Substitutions in a nanobody designed against a DUF211 protein

The target was a DUF211 domain-containing protein from Thermoprotei, possibly a single domain of it: MIKRLVLDVLIPIKGPSIVDIAENLSRVKGVNAVNITVKEVDVETQNIIVVIEGENIDFGETRVLIEELGGVIHSVDQVVAGKKIVEVPREIYEEL

The starting binder was a nanobody (VHH) of 112 residues: EVQLVESGGGLVQAGGSLRLSCVASGIGAKIYYLAWYRQPPGNERDWVATIVRGYEIYADSVKGRFTVSRDNAKNTLYLQMNSLEPEDTATYYCWDYRRLIWGQGTLVTVSS

Modelled complex:
Amino acid sequence: MIKRLVLDVLIPIKGPSIVDIAENLSRVKGVNAVNITVKEVDVETQNIIVVIEGENIDFGETRVLIEELGGVIHSVDQVVAGKKIVEVPREIYEEL
Amino acid sequence: EVQLVESGGGLVQAGGSLRLSCVASGIGAKIYYLAWYRQPPGNERDWVATIVRGYEIYADSVKGRFTVSRDNAKNTLYLQMNSLEPEDTATYYCWDYRRLIWGQGTLVTVSS
Repeated sequence: MIKRLVLDVLIPIKGPSIVDIAENLSRVKGVNAVNITVKEVDVETQNIIVVIEGENIDFGETRVLIEELGGVIHSVDQVVAGKKIVEVPREIYEEL
Repeated sequence: EVQLVESGGGLVQAGGSLRLSCVASGIGAKIYYLAWYRQPPGNERDWVATIVRGYEIYADSVKGRFTVSRDNAKNTLYLQMNSLEPEDTATYYCWDYRRLIWGQGTLVTVSS
């Protein structure tokens, strides 16, 4: 059961906005919350970090919806699965 | 092979209306992940509208004038264009995000 996805996504400048993307992702079954943060902006594209939290999130449906909105998933940076969320301990994070 | 075919373009006076269609053809063809784009003469292709899960998303320049819709039974994507302006003159394309293919386009000319 997936509870969190952290995705590195490229979207075109000409297309649905991060507001449109966040609103549509929040409607996916199992999704409770969406956070989108812009990491970098180029002439034709934006690199965004998409954080999705919820219960039993469907990664396939999430990927398909991002693609329908014109995005491309560059990488899956974090997945949290199971009965509860386990965070990266501060000691491990600080070594990174 | 799947091909996207746009139709419904033509010459119309400012203030008029047109309805564009995009049909997917080929073996096993269904419309997936389609959006409308347009390319004004001598300019780059611009995004117009996307329909996702029954939700419609529009470029600011067309909000309130254009309506995108889908008929899954007919395997067709529509663009209803109202209150047309000369700046809407362009070749209109449908785009399949899953297959990464464009249609051949349909020309819309809006005269003043």

The site combined a target loop, K14 to P16, with helical surface around D20 and R27 and an acidic stretch from E61 to E68. The binder's framework met the loop, with E44 and D46 forming salt bridges to K14 and W47 resting on G15 and P16. Its CDRs covered the helices. Numbering is sequential along each chain, not by an antibody scheme. All structures were predicted, and every verdict on binding came from scoring their interfaces, not from experiment.

The first variant, Y97W, was predicted to bind far worse than the start. In the binder's CDR3, Y97 had lain against target E67, E68 and G70. With tryptophan, no reliable complex emerged, suggesting that the larger ring did not fit at this helix end.

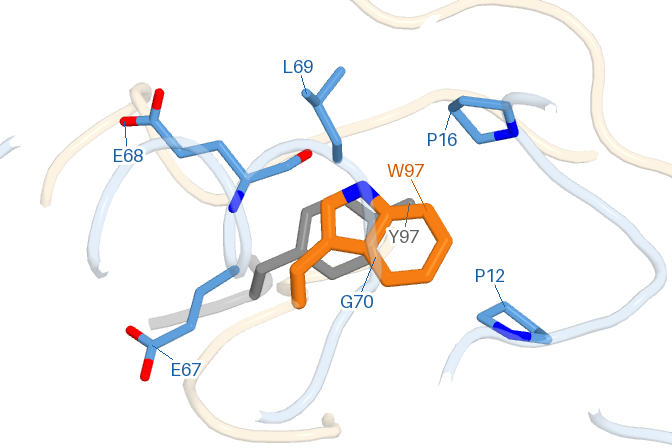
Y97W near target E67, E68 and G70, with the old side chain gray, the new one orange and target residues blue. Each close-up shows one of several predicted models, with close polar atoms joined by dashes; the discussion ignores those that don't recur across predictions.

Y55T and I57V, made together in CDR2, ranked much worse than the start. Binder Y55 had leaned on target R27, and I57 on P16 and D20. Both substitutions reduced the surface available for packing, but the variant's placement was uncertain and neither could be blamed alone.

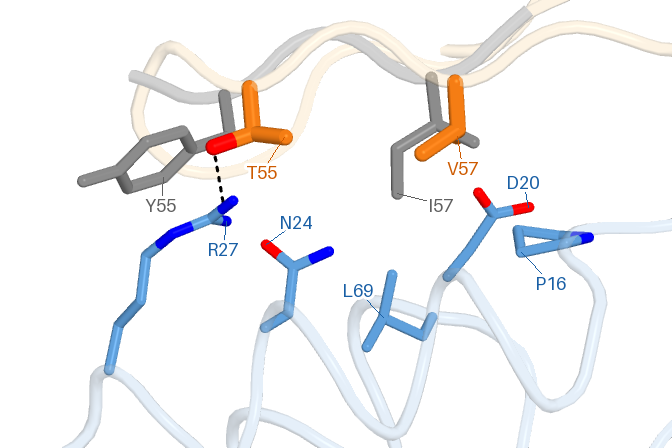
Y55T and I57V with target P16, D20, N24 and R27.

T50I with V52G, also in CDR2, was predicted to weaken binding greatly. Binder T50 had grazed target P16 and E68, while V52 packed against E68. Added bulk at one position or the missing side chain at the other might have been responsible; the model found no dependable arrangement.

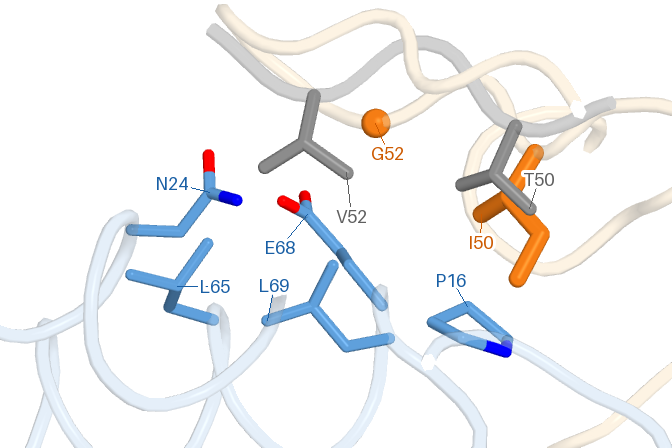
T50I and V52G with target P16, L65, E68 and L69.

Y97N was predicted to boost binding greatly and became the current lead. Where tyrosine had only packed, asparagine hydrogen-bonded to the target backbone at E67, G70 and G71 and still touched G70. Helix ends expose backbone groups, which a short amide is probably better suited to meet than a ring. Elsewhere, binder Y32 reached target E68, Y33 reached E67, and Y37 gained a hydrogen bond to the backbone of K14.

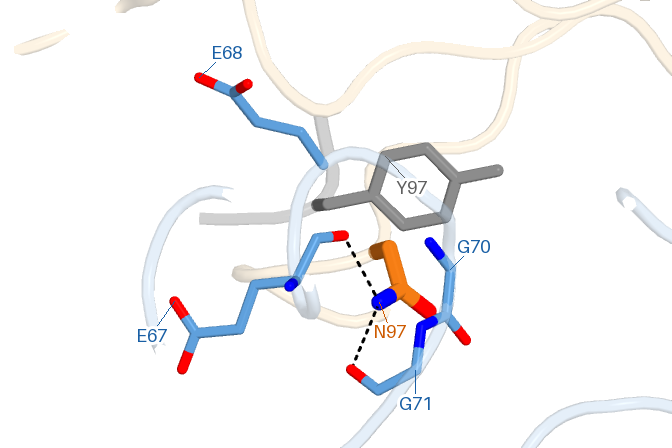
Y97N with target E67, E68, G70 and G71.

Y32R combined with R53N ranked far below the current lead. Binder Y32, in CDR1, had rested on target E68. R53, in CDR2, had formed salt bridges with E61 and E68 and packed on L65. No convincing complex was predicted. Losing that charge pairing was a plausible cause, though the two substitutions were not separated.

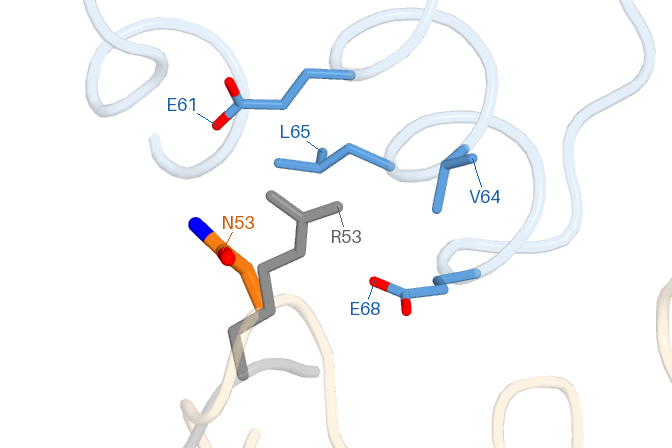
R53N with target E61, V64, L65 and E68.

V52Q was predicted to diminish binding sharply. In the current lead, binder V52 sat against target E68 and L69. The variant could not be positioned reliably, perhaps because a longer, polar side chain was a poor match for a close contact with leucine.

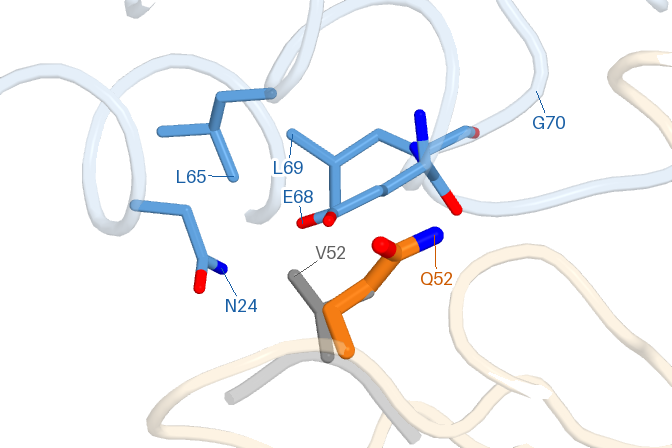
V52Q laid onto the earlier design's pose, near target L65, E68 and L69.

R98S, in CDR3, ranked much worse. Binder R98 had only brushed target E67, serine made no lasting contact, and binder Y32 lost its hold on E68. Such small changes hardly explained so large a drop, although the arginine may have offered general attraction to the acidic helix.

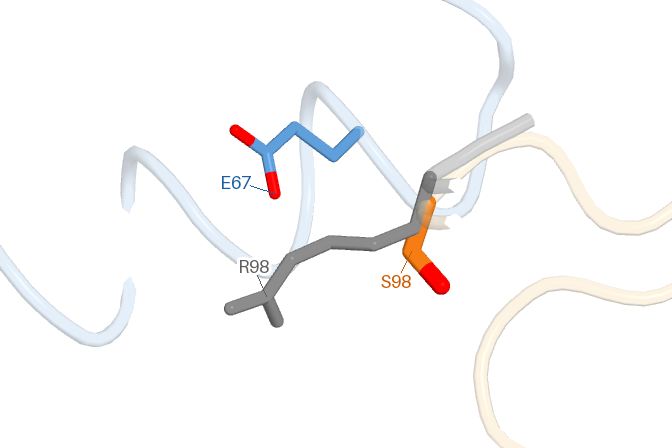
R98S beside target E67.

With Y55W, the binder was predicted to bind far worse. Tryptophan kept the tyrosine's contact with target R27 and added N24, while binder V52 reached L65. However, binder Y32 left target E68, W47 left K14, and N97 lost its hydrogen bond to G71. The bigger ring may have shifted the binder, trading distant contacts for local ones.

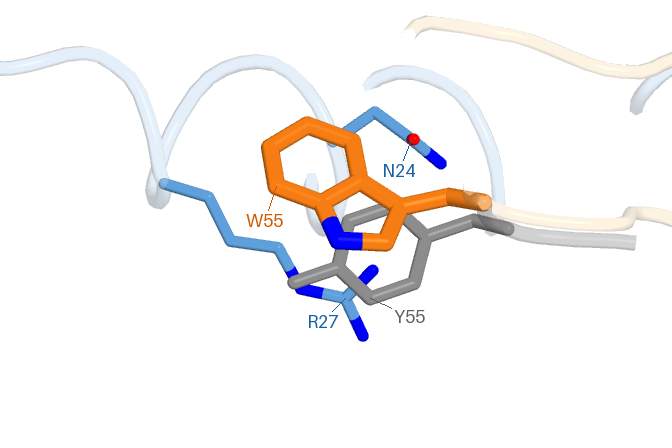
Y55W with target N24 and R27.

N97R was predicted to weaken binding severely. It removed the asparagine that bonded to the target backbone at E67, G70 and G71, and left no trustworthy model of the complex. Even with glutamates nearby, this position seemed to need compactness more than positive charge.

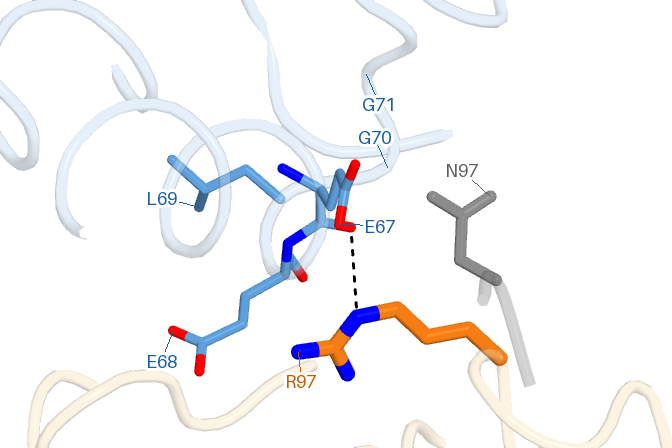
N97R with target E67, E68, G70 and G71.

Y33E, in CDR1, ranked far worse than the current lead. Binder Y33 had lain against target E67 and E68, so the substitution put a negative charge where two others were close. Repulsion was a likely reason that no settled complex appeared.

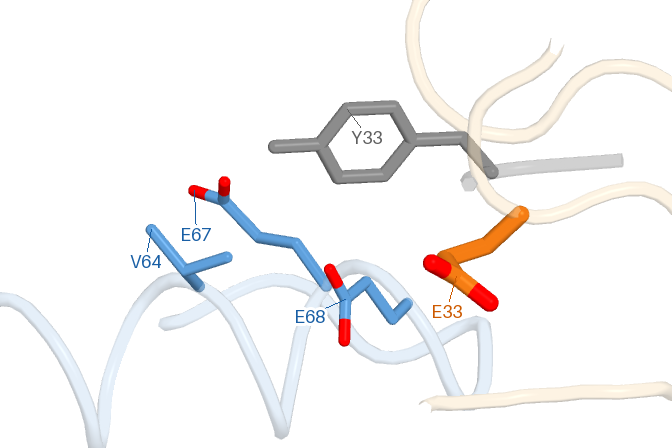
Y33E with target V64, E67 and E68.

Y33G together with E56T was predicted to bind better, and both were carried into the current lead. Binder G33 barely reached target E68, and position 56, in CDR2, had no persistent target contact before or after. Binder T50 now packed on P16. N97 gained packing and a backbone hydrogen bond at E68 while losing its bonds to E67 and G70, and Y37 lost its bond to K14. Removing the ring may have let the binder reseat, or removing a negative charge may have helped against an acidic target; the credit could not be divided.

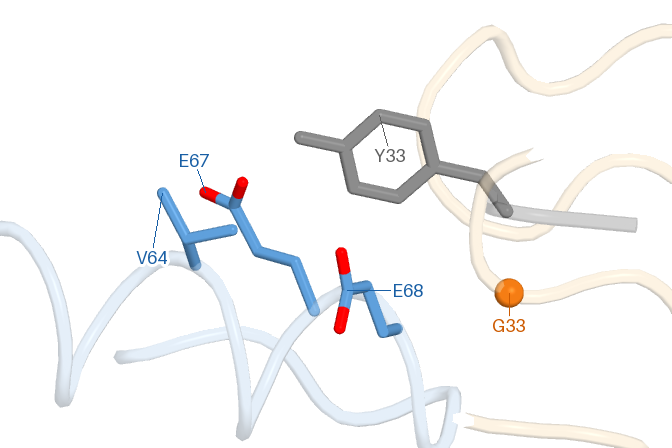
Y33G with target V64, E67 and E68.

Y55W, made on this new background, ranked about level with the current lead and was not kept. Tryptophan touched target N24, R27 and L65, where tyrosine had touched R27. The extra contact brought no predicted gain, and the contrast with the earlier result suggested that the cost of this ring depended on the rest of the binder.

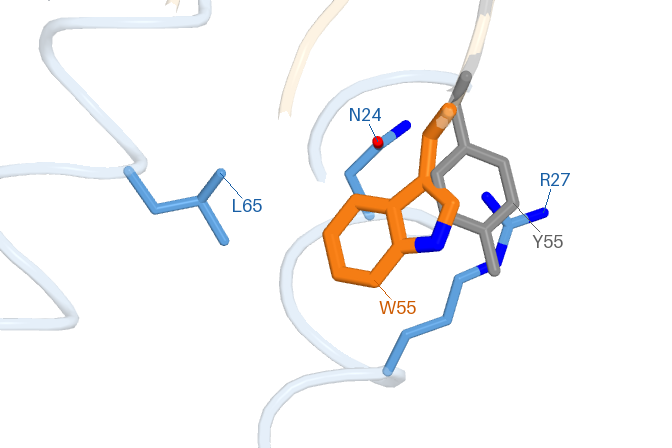
Y55W with target N24, R27 and L65.

Y32N was predicted to strengthen binding and joined the current lead. By then binder Y32 only skimmed target E68, and asparagine did the same, so the contacts did not account for the gain.

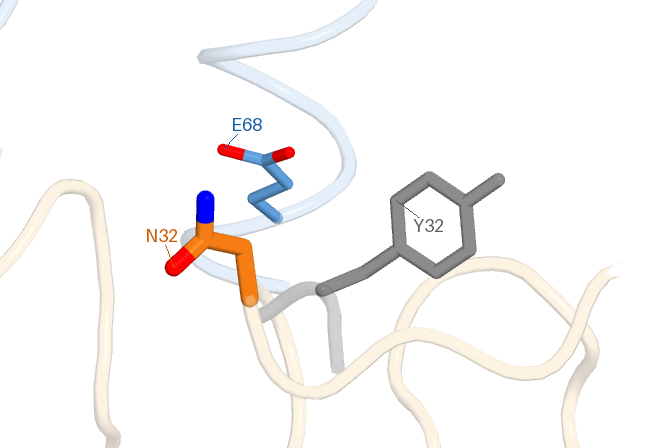
Y32N beside target E68.

T50D ranked worse. Both threonine and aspartate at this binder position packed on target P16. The likely difference was charge, since a carboxylate is costly to shield from water and target E68 lay nearby.

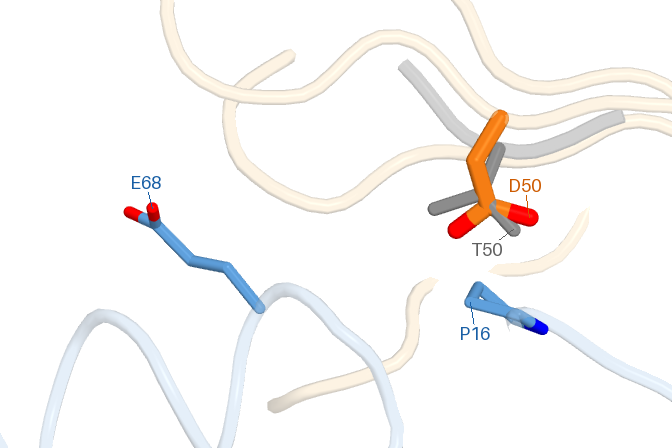
T50D with target P16 and E68.

Y55G was predicted to bind better and became the current lead. Binder Y55 had by now been hydrogen-bonding to target N24 and R27 and packing on N24, and glycine kept none of this. Meanwhile, target L65 exchanged its contact with binder R53 for one with V52. Dropping the ring perhaps let CDR2 settle differently, in which case the tyrosine's contacts had been worth less than the room they took.

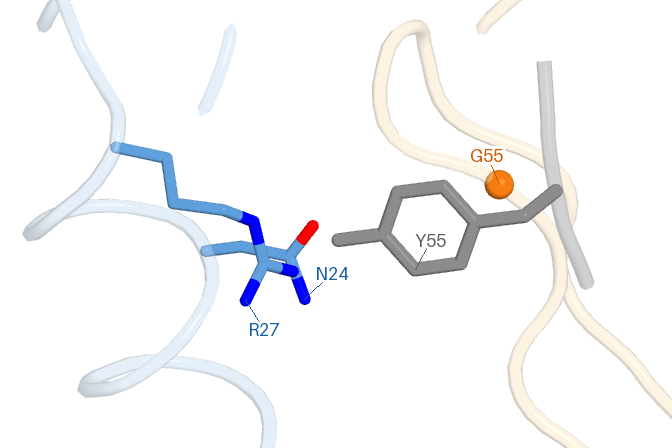
Y55G with target N24 and R27.

G33L was predicted to diminish binding greatly. Leucine packed on target E68, which glycine had scarcely touched, but binder N97 lost its packing and backbone hydrogen bond there and bonded to E67 instead. Binder V52 also lost L65. A side chain at position 33 apparently competed with N97 for access to E68.

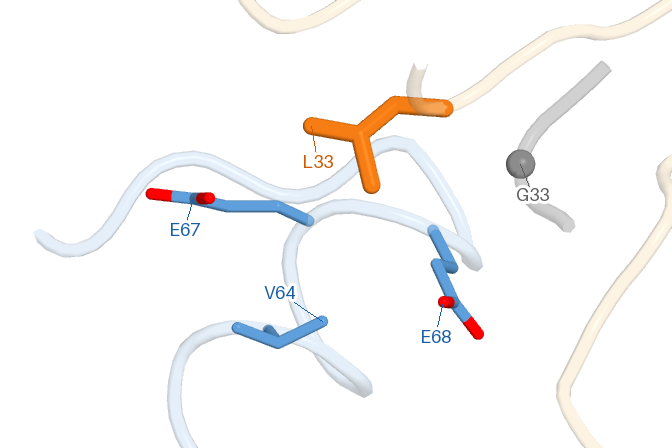
G33L with target V64, E67 and E68.

The best design overall carried Y32N, Y33G, Y55G, E56T and Y97N. It ranked far better than the start, and its interface was predicted with confidence. Its sequence was: EVQLVESGGGLVQAGGSLRLSCVASGIGAKINGLAWYRQPPGNERDWVATIVRGGTIYADSVKGRFTVSRDNAKNTLYLQMNSLEPEDTATYYCWDNRRLIWGQGTLVTVSS

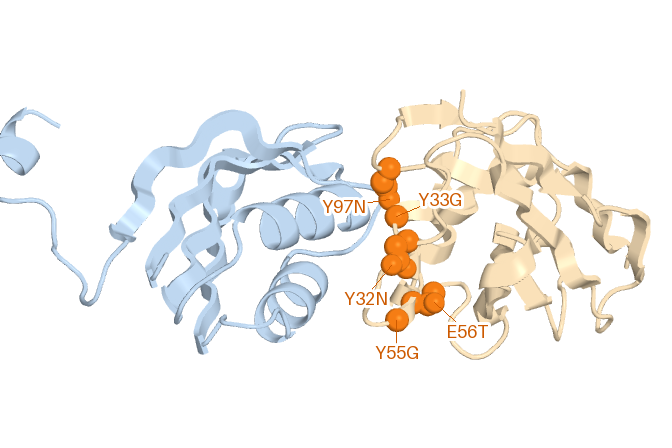
The final complex, with the target pale blue, the binder pale orange and the side chains that differ from the start as orange spheres.

Against this target, the predictions favored a short polar side chain at binder position 97, where asparagine met the backbone of target E68 and packed on E68 and G70. They also favored keeping the arginines facing the acidic helix: R98 paired with E67 despite lying near target R63, and R53 paired with E61, though it was changed only alongside another residue. A compact hydrophobic V52 suited target L65, E68 and L69, and an uncharged T50 suited P16. Binder I57 covered P16 and D20, while Y37 and E44 through W47 held the K14 loop; these supported the modelled interface but were not tested singly.

Elsewhere the predictions favored less bulk, with glycine at binder positions 33 and 55 and asparagine at 32. They argued against large side chains at 97, leucine at 33, glutamine at 52 and negative charge at 33 or 50. Tryptophan at 55 added local contacts without ever improving predicted binding.